# Editing a two-helix minibinder against a DprA-like protein

A tyrosine sits at one edge of a mostly helical site on the target, a DprA-like ssDNA binding protein from Loccivirinae. Beside it runs a hydrophobic strip bordered by charged residues. All structures and binding effects here are computed, not measured, and may be mistaken.

Target sequence: MIIVGTGHRPEKITDHDWLIEHMTYAYMLAGAEKVIQGCAAGADLMFARAAYVMGIPYVAAKPWENHKARMGGSSGFKNSDAVVYDKMIKHAAEVVNVTGAIDYPGPWAYFKRNEWMIDQITPETGIVVAAWNGEKSGTSHTVEYAQGKGIRVFQIDPERCKVVGWLA

Starting binder: RELEFDDDLDKEFVKSMLKIARRMLRRLRRLEKRLDREGGDSEEARQLKKLLKKMIKMAEKMIERLEKELNS

A model of the two together, with the target as the first chain:
């Protein structure tokens, strides 16, 4: 089973250890053989971190080449996040520059990265695990895109520390 | 202590993940013990126990990997 991990930035994650633990449970229960995540601070890097400790190969999908530099200037990206970013890139089975751009090409790069990740799976080969509080956001775009392709989404709410389950 | 370049950063990362893996293992083992005491003999209970044993083995392997990495 291929897992596409998507979810919130750090501001909506109230217990990081809780979230990583439940990502790991999701991988075990789904029989995860490969993980795809988008390298953003918060849930994305935590999906990679959980995959790393389980010995599951993971893909690092970057929206553009120098993505880390812009993350470093954003709210909620700390020096410890930069260390995690570099380590997760180093150990990734594959690093993909989705847009081919070197520097920030505009906000659509994030949407293109998210759609690219979903496009790597089918309803038969993969699922989405969404670290998502259920509110409209960039995460809701990715969830809606997956649902439009008939791909199942498993929701974990990191704000409330609650397993929601399969979305309808 | 005589380690080079980013070994201390790697060990801090490994220590953090080891805490999580150990907590997971404790929770899975508690759940298995509870299932043994209270779960009965249903087909569902047998399937859940088999799943828990598999998850416990996976958590033990994670801990083993992380301990080796910490001590290398």
């Amino acid at each position: 089973m291929i897992i596409v991990g998507t979810g919130h930035r750090p501001e909506k994650i109230t217990d990081h250890d809780w979230l990583i633990e439940h990502m790991t449970y999701a991988y075990m229960l789904a029989g995860a053989e490969k993980v795809i995540q988008g390298c953003a601070a918060g849930a994305d890097l935590m999906f990679a971190r959980a995959a790393y400790v389980m010995g599951i190969p993971y893909v690092a999908a970057k929206p553009w080449e120098n993505h880390k530099a812009r993350m470093g200037g954003s709210s909620g990206f700390k020096n410890s996040d930069a260390v995690v970013y570099d380590k997760m890139i180093k150990h990734a089975a594959e690093v993909v520059n989705v847009t081919g751009a070197i520097d920030y090409p505009g906000p659509w790069a994030y949407f293109k990265r998210n759609e690219w990740m979903i496009d790597q799976i089918t309803p038969e080969t993969g699922i989405v695990v969404a670290a998502w509080n259920g509110e409209k956001s960039g995460t809701s775009h990715t969830v809606e895109y997956a649902q439009g392709k008939g791909i199942r989404v498993f929701q974990i709410d990191p704000e409330r520390c609650k397993v929601v389950g399969w979305l309808a | 202590r005589e380690l080079e370049f980013d070994d201390d950063l790697d060990k801090e990362f490994v220590k953090s993940m080891l805490k999580i893996a150990r907590r997971m293992l404790r929770r899975l083992r508690r759940l298995e013990k509870r299932l043994d005491r209270e779960g009965g003999d249903s087909e569902e209970a047998r399937q859940l126990k088999k799943l828990l044993k598999k998850m416990i083995k996976m958590a033990e392997k994670m801990i083993e990997r992380l301990e080796k990495e910490l001590n290398s």

The 72-residue binder lays two helices across the site. Each step edits the best design so far, called the parent, and is compared with it.

## Step 1: Glu69Ser

What happens with serine near the end of helix 2?

Prediction: The variant scores level with the parent and is not kept. Glu69's hydrogen bond to target Tyr52 disappears, while binder Leu3 and Glu4 reach Tyr52 and Asp6 pairs with target Lys87. These gains may offset the loss.

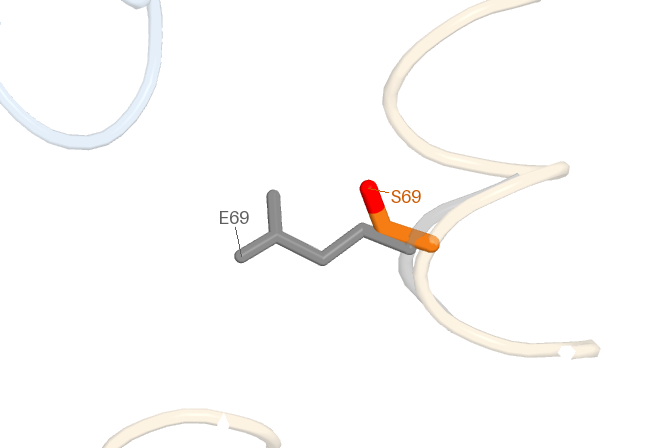
Glu69Ser, with no target residue near enough to draw; close-ups show old side chains in gray, new ones in orange and target residues in blue. These views use one predicted model apiece and draw its polar contacts as dashes; the discussion ignores those that don't recur across predictions.

## Step 2: Arg27Pro

How does proline fare in helix 1?

Prediction: The modelled interaction gets weaker, and no reliable pose emerges. Arg27 lies against target Glu21 and forms a salt bridge with it. Proline cannot supply that charge and probably distorts the helix too.

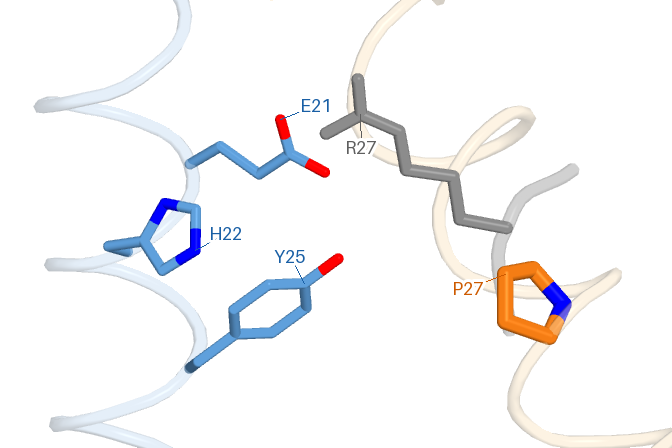
Arg27Pro with target Glu21, His22 and Tyr25.

## Step 3: Met17Tyr

What does an aromatic ring do at binder position 17?

Prediction: The score hardly moves, so the parent stays. Tyrosine retains methionine's contacts with target Ile20 and Val53 and adds Arg49 and Ala50, but binder Met62 loses target Thr24. The ring seems to fit without net benefit.

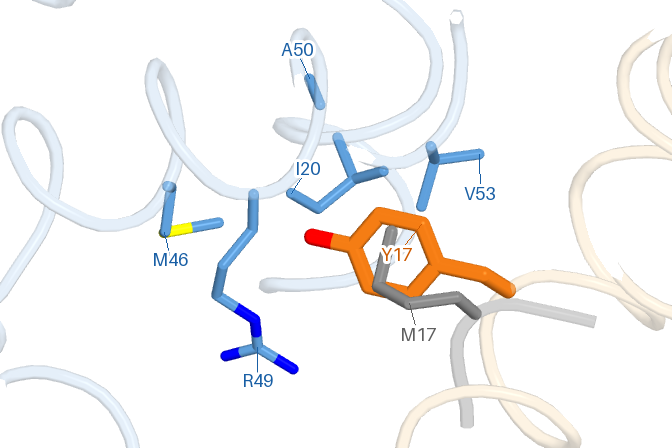
Met17Tyr with target Ile20, Met46, Arg49, Ala50 and Val53.

## Step 4: Arg23Gln and Met24Gln

What follows from two adjacent glutamines in helix 1?

Prediction: The pair scores below the parent, with its placement uncertain. Arg23 forms salt bridges with target Asp17 and Glu21, while Met24 nestles among target Glu21, Thr24, Tyr25 and Met28. Losing either the charge or the hydrophobic filling could be responsible.

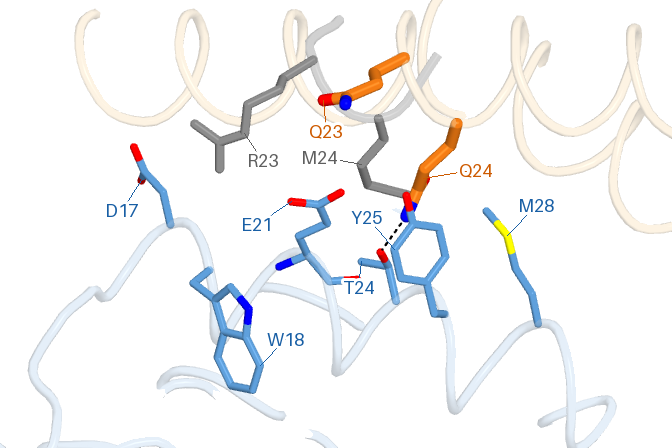
Arg23Gln and Met24Gln with target Asp17, Glu21, Thr24, Tyr25 and Met28.

## Step 5: Ile20Ala and Met55Gly

What if one side chain shrinks on each helix?

Prediction: The modelled interaction weakens, leaving no dependable pose. Binder Ile20 rests on target Asp17, Ile20 and Glu21, and Met55 covers target Tyr25, Met28 and Leu29. Both edits remove nonpolar surface, and this step cannot separate their effects.

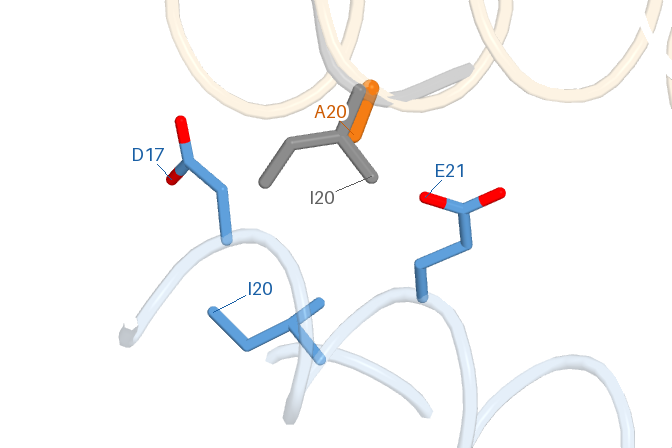
Ile20Ala with target Asp17, Ile20 and Glu21, the variant overlaid on the parent's pose.

## Step 6: Arg65Val

How does valine compare with arginine here in helix 2?

Prediction: The two score about alike, and the parent stays. Arg65 hydrogen-bonds to the backbone of target Tyr52, whereas valine makes no lasting contact. That bond appears dispensable.

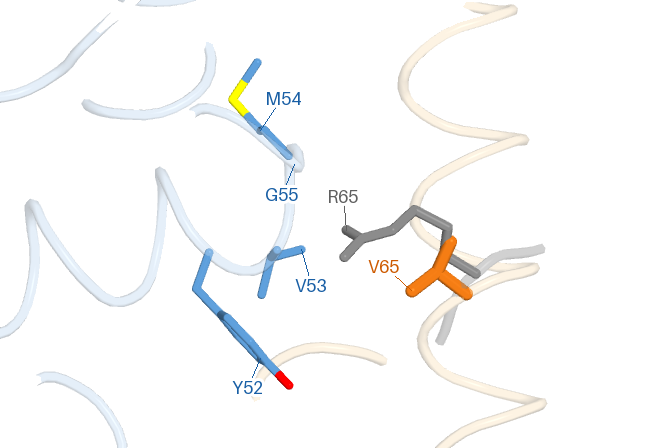
Arg65Val with target Tyr52, Val53, Met54 and Gly55.

## Step 7: Ile20Ala

What does this edit do alone?

Prediction: It scores below the parent, without a trustworthy pose. Alanine is probably too short to cover target Ile20 and the neighbouring stems of Asp17 and Glu21. This edit could account for step 5, so the cost of Met55Gly remains unknown.

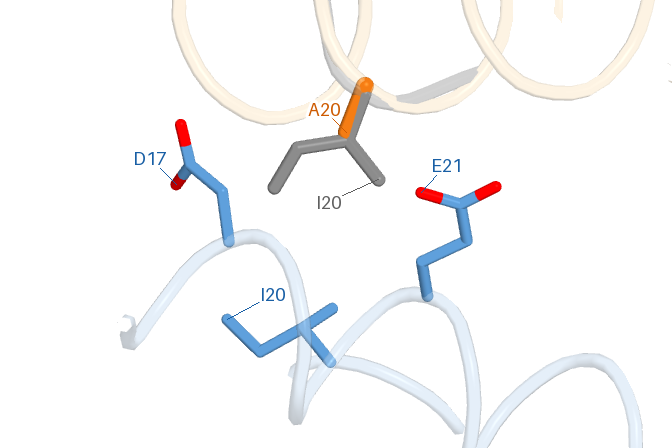
Ile20Ala with target Asp17, Ile20 and Glu21, overlaid on the parent's pose.

## Step 8: Arg65Tyr and Leu66Phe

How do two neighbouring rings fare in helix 2?

Prediction: The modelled interaction gets much weaker, and the pose is uncertain. In the parent, Arg65 bonds to target Tyr52's backbone and Leu66 leans on target Val53. Since step 6 gives up that bond harmlessly, crowding by one or both rings is the likelier cause.

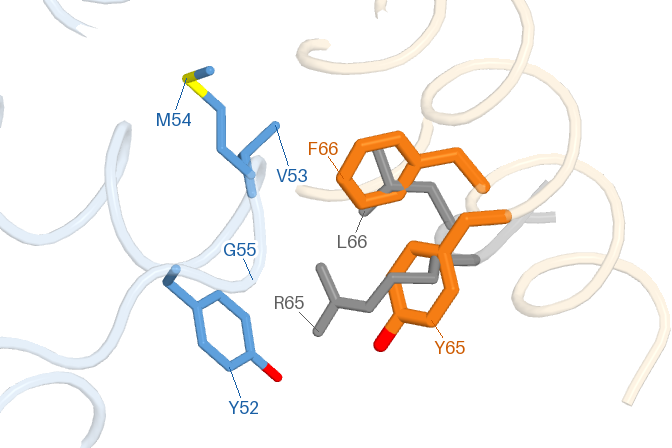
Arg65Tyr and Leu66Phe with target Tyr52, Val53, Met54 and Gly55.

## Step 9: Glu69Ile

What about a nonpolar residue at binder position 69?

Prediction: The score is essentially unchanged, and the edit is not kept. Isoleucine only grazes target Tyr52, while binder Ile20 loses target Ile20 and binder Met62 loses target Thr24. As with serine, this parent seems to manage without Glu69's hydrogen bond.

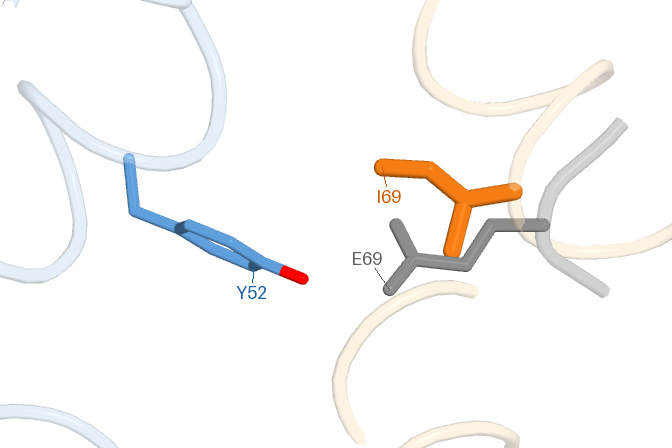
Glu69Ile with target Tyr52.

## Step 10: Ala59Tyr

What happens when this alanine in helix 2 becomes tyrosine?

Prediction: The variant scores far below the parent and finds no convincing pose. Ala59 just brushes target Met28. A large ring here probably collides with the target or with the binder's own helix 1.

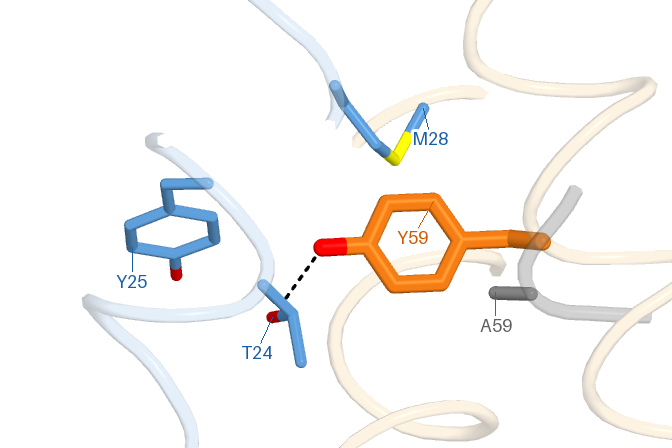
Ala59Tyr with target Thr24, Tyr25 and Met28.

## Step 11: Met24Trp

How does tryptophan do at binder position 24?

Prediction: The modelled interaction weakens sharply, with no reliable placement. Flexible Met24 fits among target Glu21, Thr24, Tyr25 and Met28, a space likely too tight for a rigid double ring.

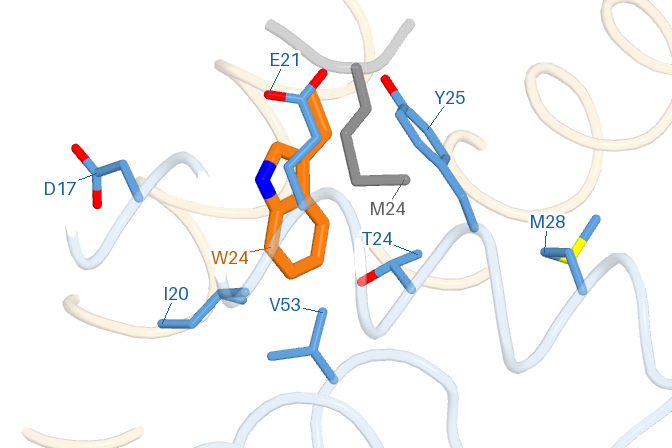
Met24Trp with target Glu21, Thr24, Tyr25, Met28 and nearby residues.

## Step 12: Glu4Gly and Asp6Glu

What comes of two edits near the binder's N-terminus?

Prediction: Together they score far above the parent, and both are carried forward. Loop position 4 has no stable target contact before or after, and Glu6 in helix 1 only skims target Val83, where Asp6 had no steady partner. Elsewhere, binder Lys19 gains a salt bridge to target Asp17, and Glu69 settles against target Tyr52. The edited residues' contacts do not explain so large a gain, and neither edit can be credited alone.

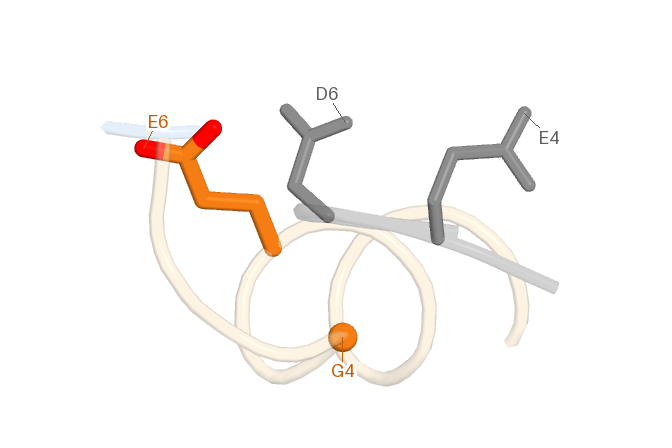
Glu4Gly and Asp6Glu, with the old binder overlaid on the new pose and no target residue near enough to draw.

## Step 13: Glu69Asp

What if this acidic side chain is one carbon shorter?

Prediction: The modelled interaction gets weaker. In the new parent, Glu69 touches and hydrogen-bonds to target Tyr52 and pairs with target Lys87. Aspartate holds neither, and binder Lys19 loses its salt bridge. Serine and isoleucine were tolerated in the earlier parent, so reach may matter more now that Glu69 does more.

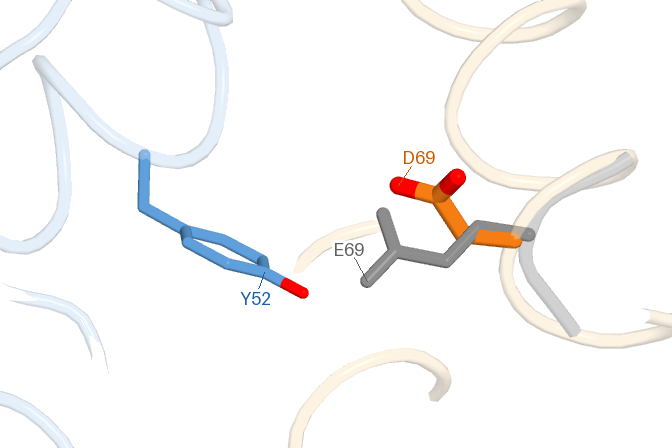
Glu69Asp with target Tyr52, the old binder overlaid on the new pose.

## Step 14: Met24Ile

How does a branched side chain fare at binder position 24?

Prediction: It scores above the parent and takes its place. Isoleucine keeps target Glu21, Thr24 and Tyr25 but lets go of Met28. Other contacts shift: binder Asp10 gains a salt bridge to target Lys90, Met17 trades target Ile20 for Tyr52, and Phe13 leaves target Arg49. A compact hydrophobic residue may seat best here, consistent with the tryptophan and paired glutamine results.

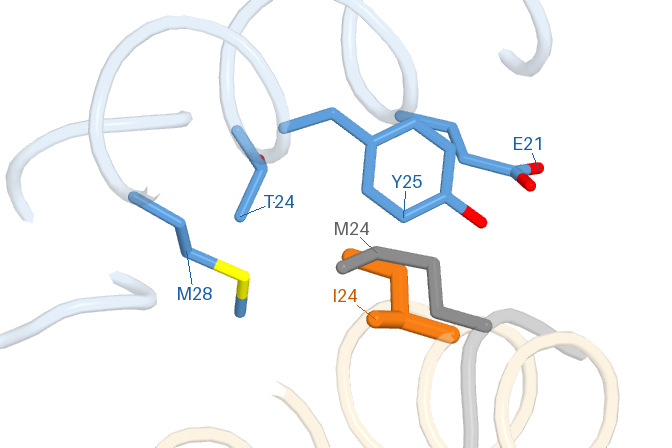
Met24Ile with target Glu21, Thr24, Tyr25 and Met28.

## Step 15: Leu51Ala

What does trimming this leucine in helix 2 do?

Prediction: The modelled interaction holds about steady, and the parent stays. Contact with target Leu29 is lost, while binder Arg23 gains packing against target Glu21. Leu51 seems to contribute little at this edge.

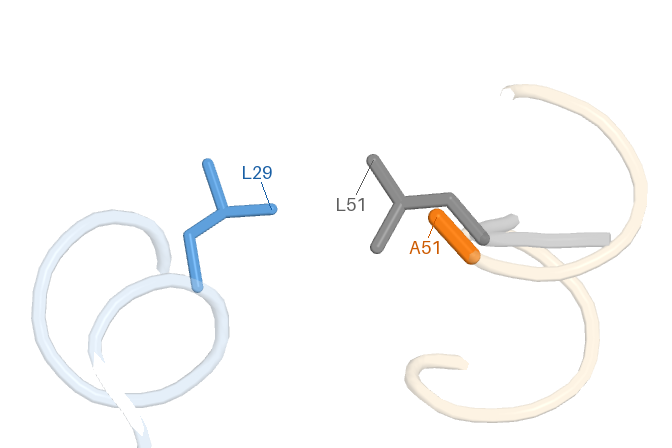
Leu51Ala with target Leu29.

## Step 16: Phe13Tyr

What does adding a hydroxyl to this ring in helix 1 do?

Prediction: The modelled interaction gets stronger, and the variant becomes the parent. The ring keeps target Lys87 but exchanges Tyr52 and Met88 for Arg49 and Val84. Binder Leu9 gains target Ser80 and Val83, Met17 returns from target Tyr52 to Ile20, and Asp10 loses target Lys90. Tyrosine may suit the charged surroundings, although no hydrogen bond from its hydroxyl appears.

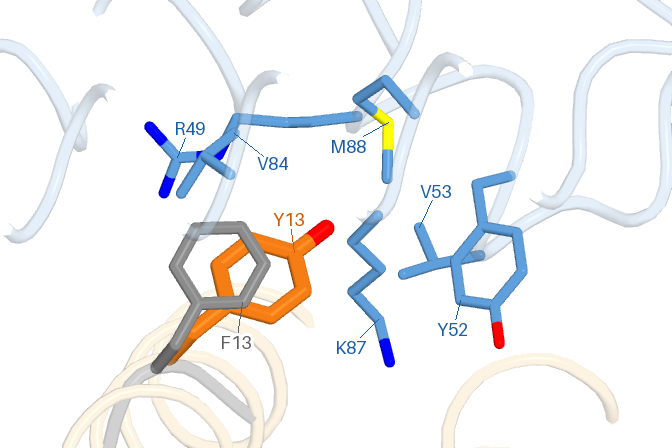
Phe13Tyr with target Arg49, Tyr52, Val84, Lys87 and Met88, the old binder overlaid on the new pose.

## Step 17: Ser16Ile and Lys61Arg

What results from isoleucine in helix 1 plus arginine in helix 2?

Prediction: The pair scores far below the parent. Ser16 lightly touches target Asp17, and isoleucine grazes both Asp17 and Arg49. Position 61 has no steady target contact either way. These small changes leave the drop unexplained, and neither edit is isolated.

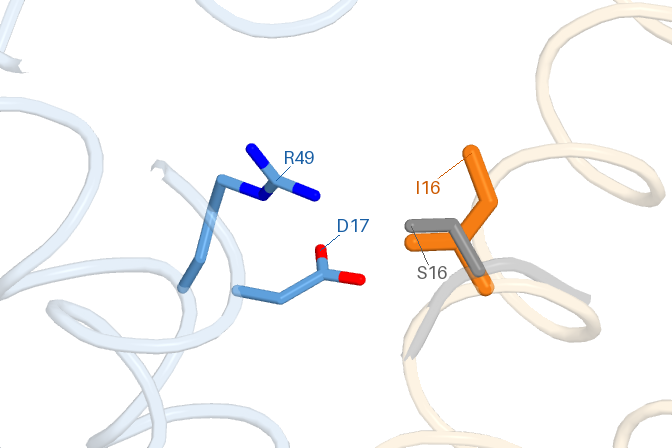
Ser16Ile with target Asp17 and Arg49.

## Step 18: Met58Asp

How does an acid fare at this position in helix 2?

Prediction: The modelled interaction weakens. Aspartate still lies against target Met28, as methionine does, but a charge against that nonpolar side chain probably pays for shedding water with little return.

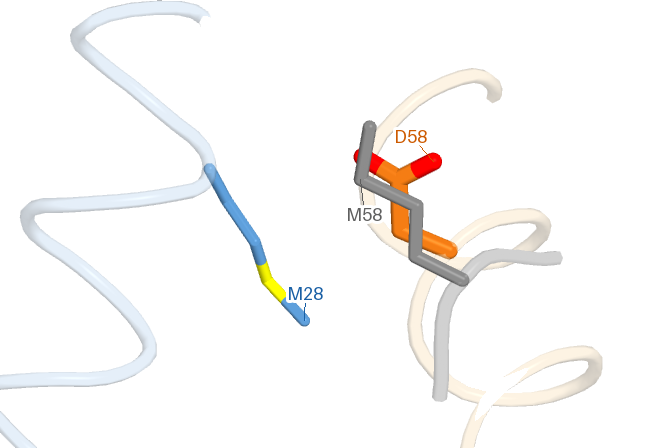
Met58Asp with target Met28.

## The resulting design

The best design comes from step 16 and carries Glu4Gly, Asp6Glu, Phe13Tyr and Met24Ile. It scores far above the start, with a confidently predicted interface.

Final binder: RELGFEDDLDKEYVKSMLKIARRILRRLRRLEKRLDREGGDSEEARQLKKLLKKMIKMAEKMIERLEKELNS

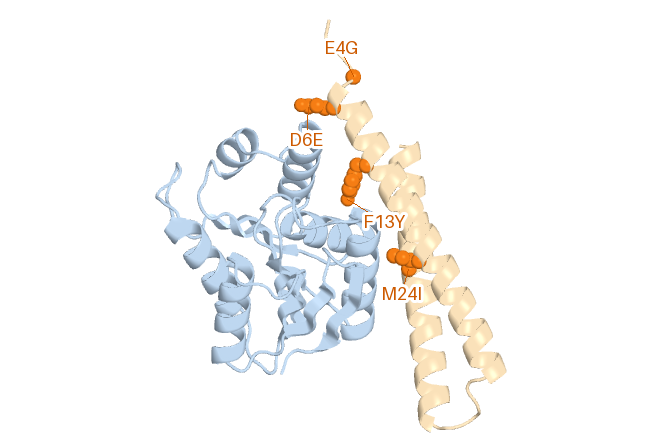
The final complex, with the target pale blue, the binder pale orange and side chains that differ from the start as orange spheres.

## What this target wants

The predictions favor a closely fitted hydrophobic centre: binder Ile20 over target Ile20, compact Ile24 against target Thr24 and Tyr25, and Met58 on target Met28. Binder Leu28, Met55, Met62 and Leu66 extend the packing, though none is tested alone.

Around that centre, they favor tyrosine at binder position 13 between target Arg49 and Lys87, arginines at 23 and 27 facing target Glu21, and Gly4 together with Glu6. With that pair present, Glu69 is preferred over aspartate for reaching target Tyr52 and Lys87. Binder positions 17, 51 and 65 each tolerate a replacement without gain.

The predictions argue against large rings at binder positions 24 and 59, alanine at 20, proline at 27 and aspartate at 58. They also disfavor the pairs Arg23Gln with Met24Gln, Arg65Tyr with Leu66Phe, and Ser16Ile with Lys61Arg.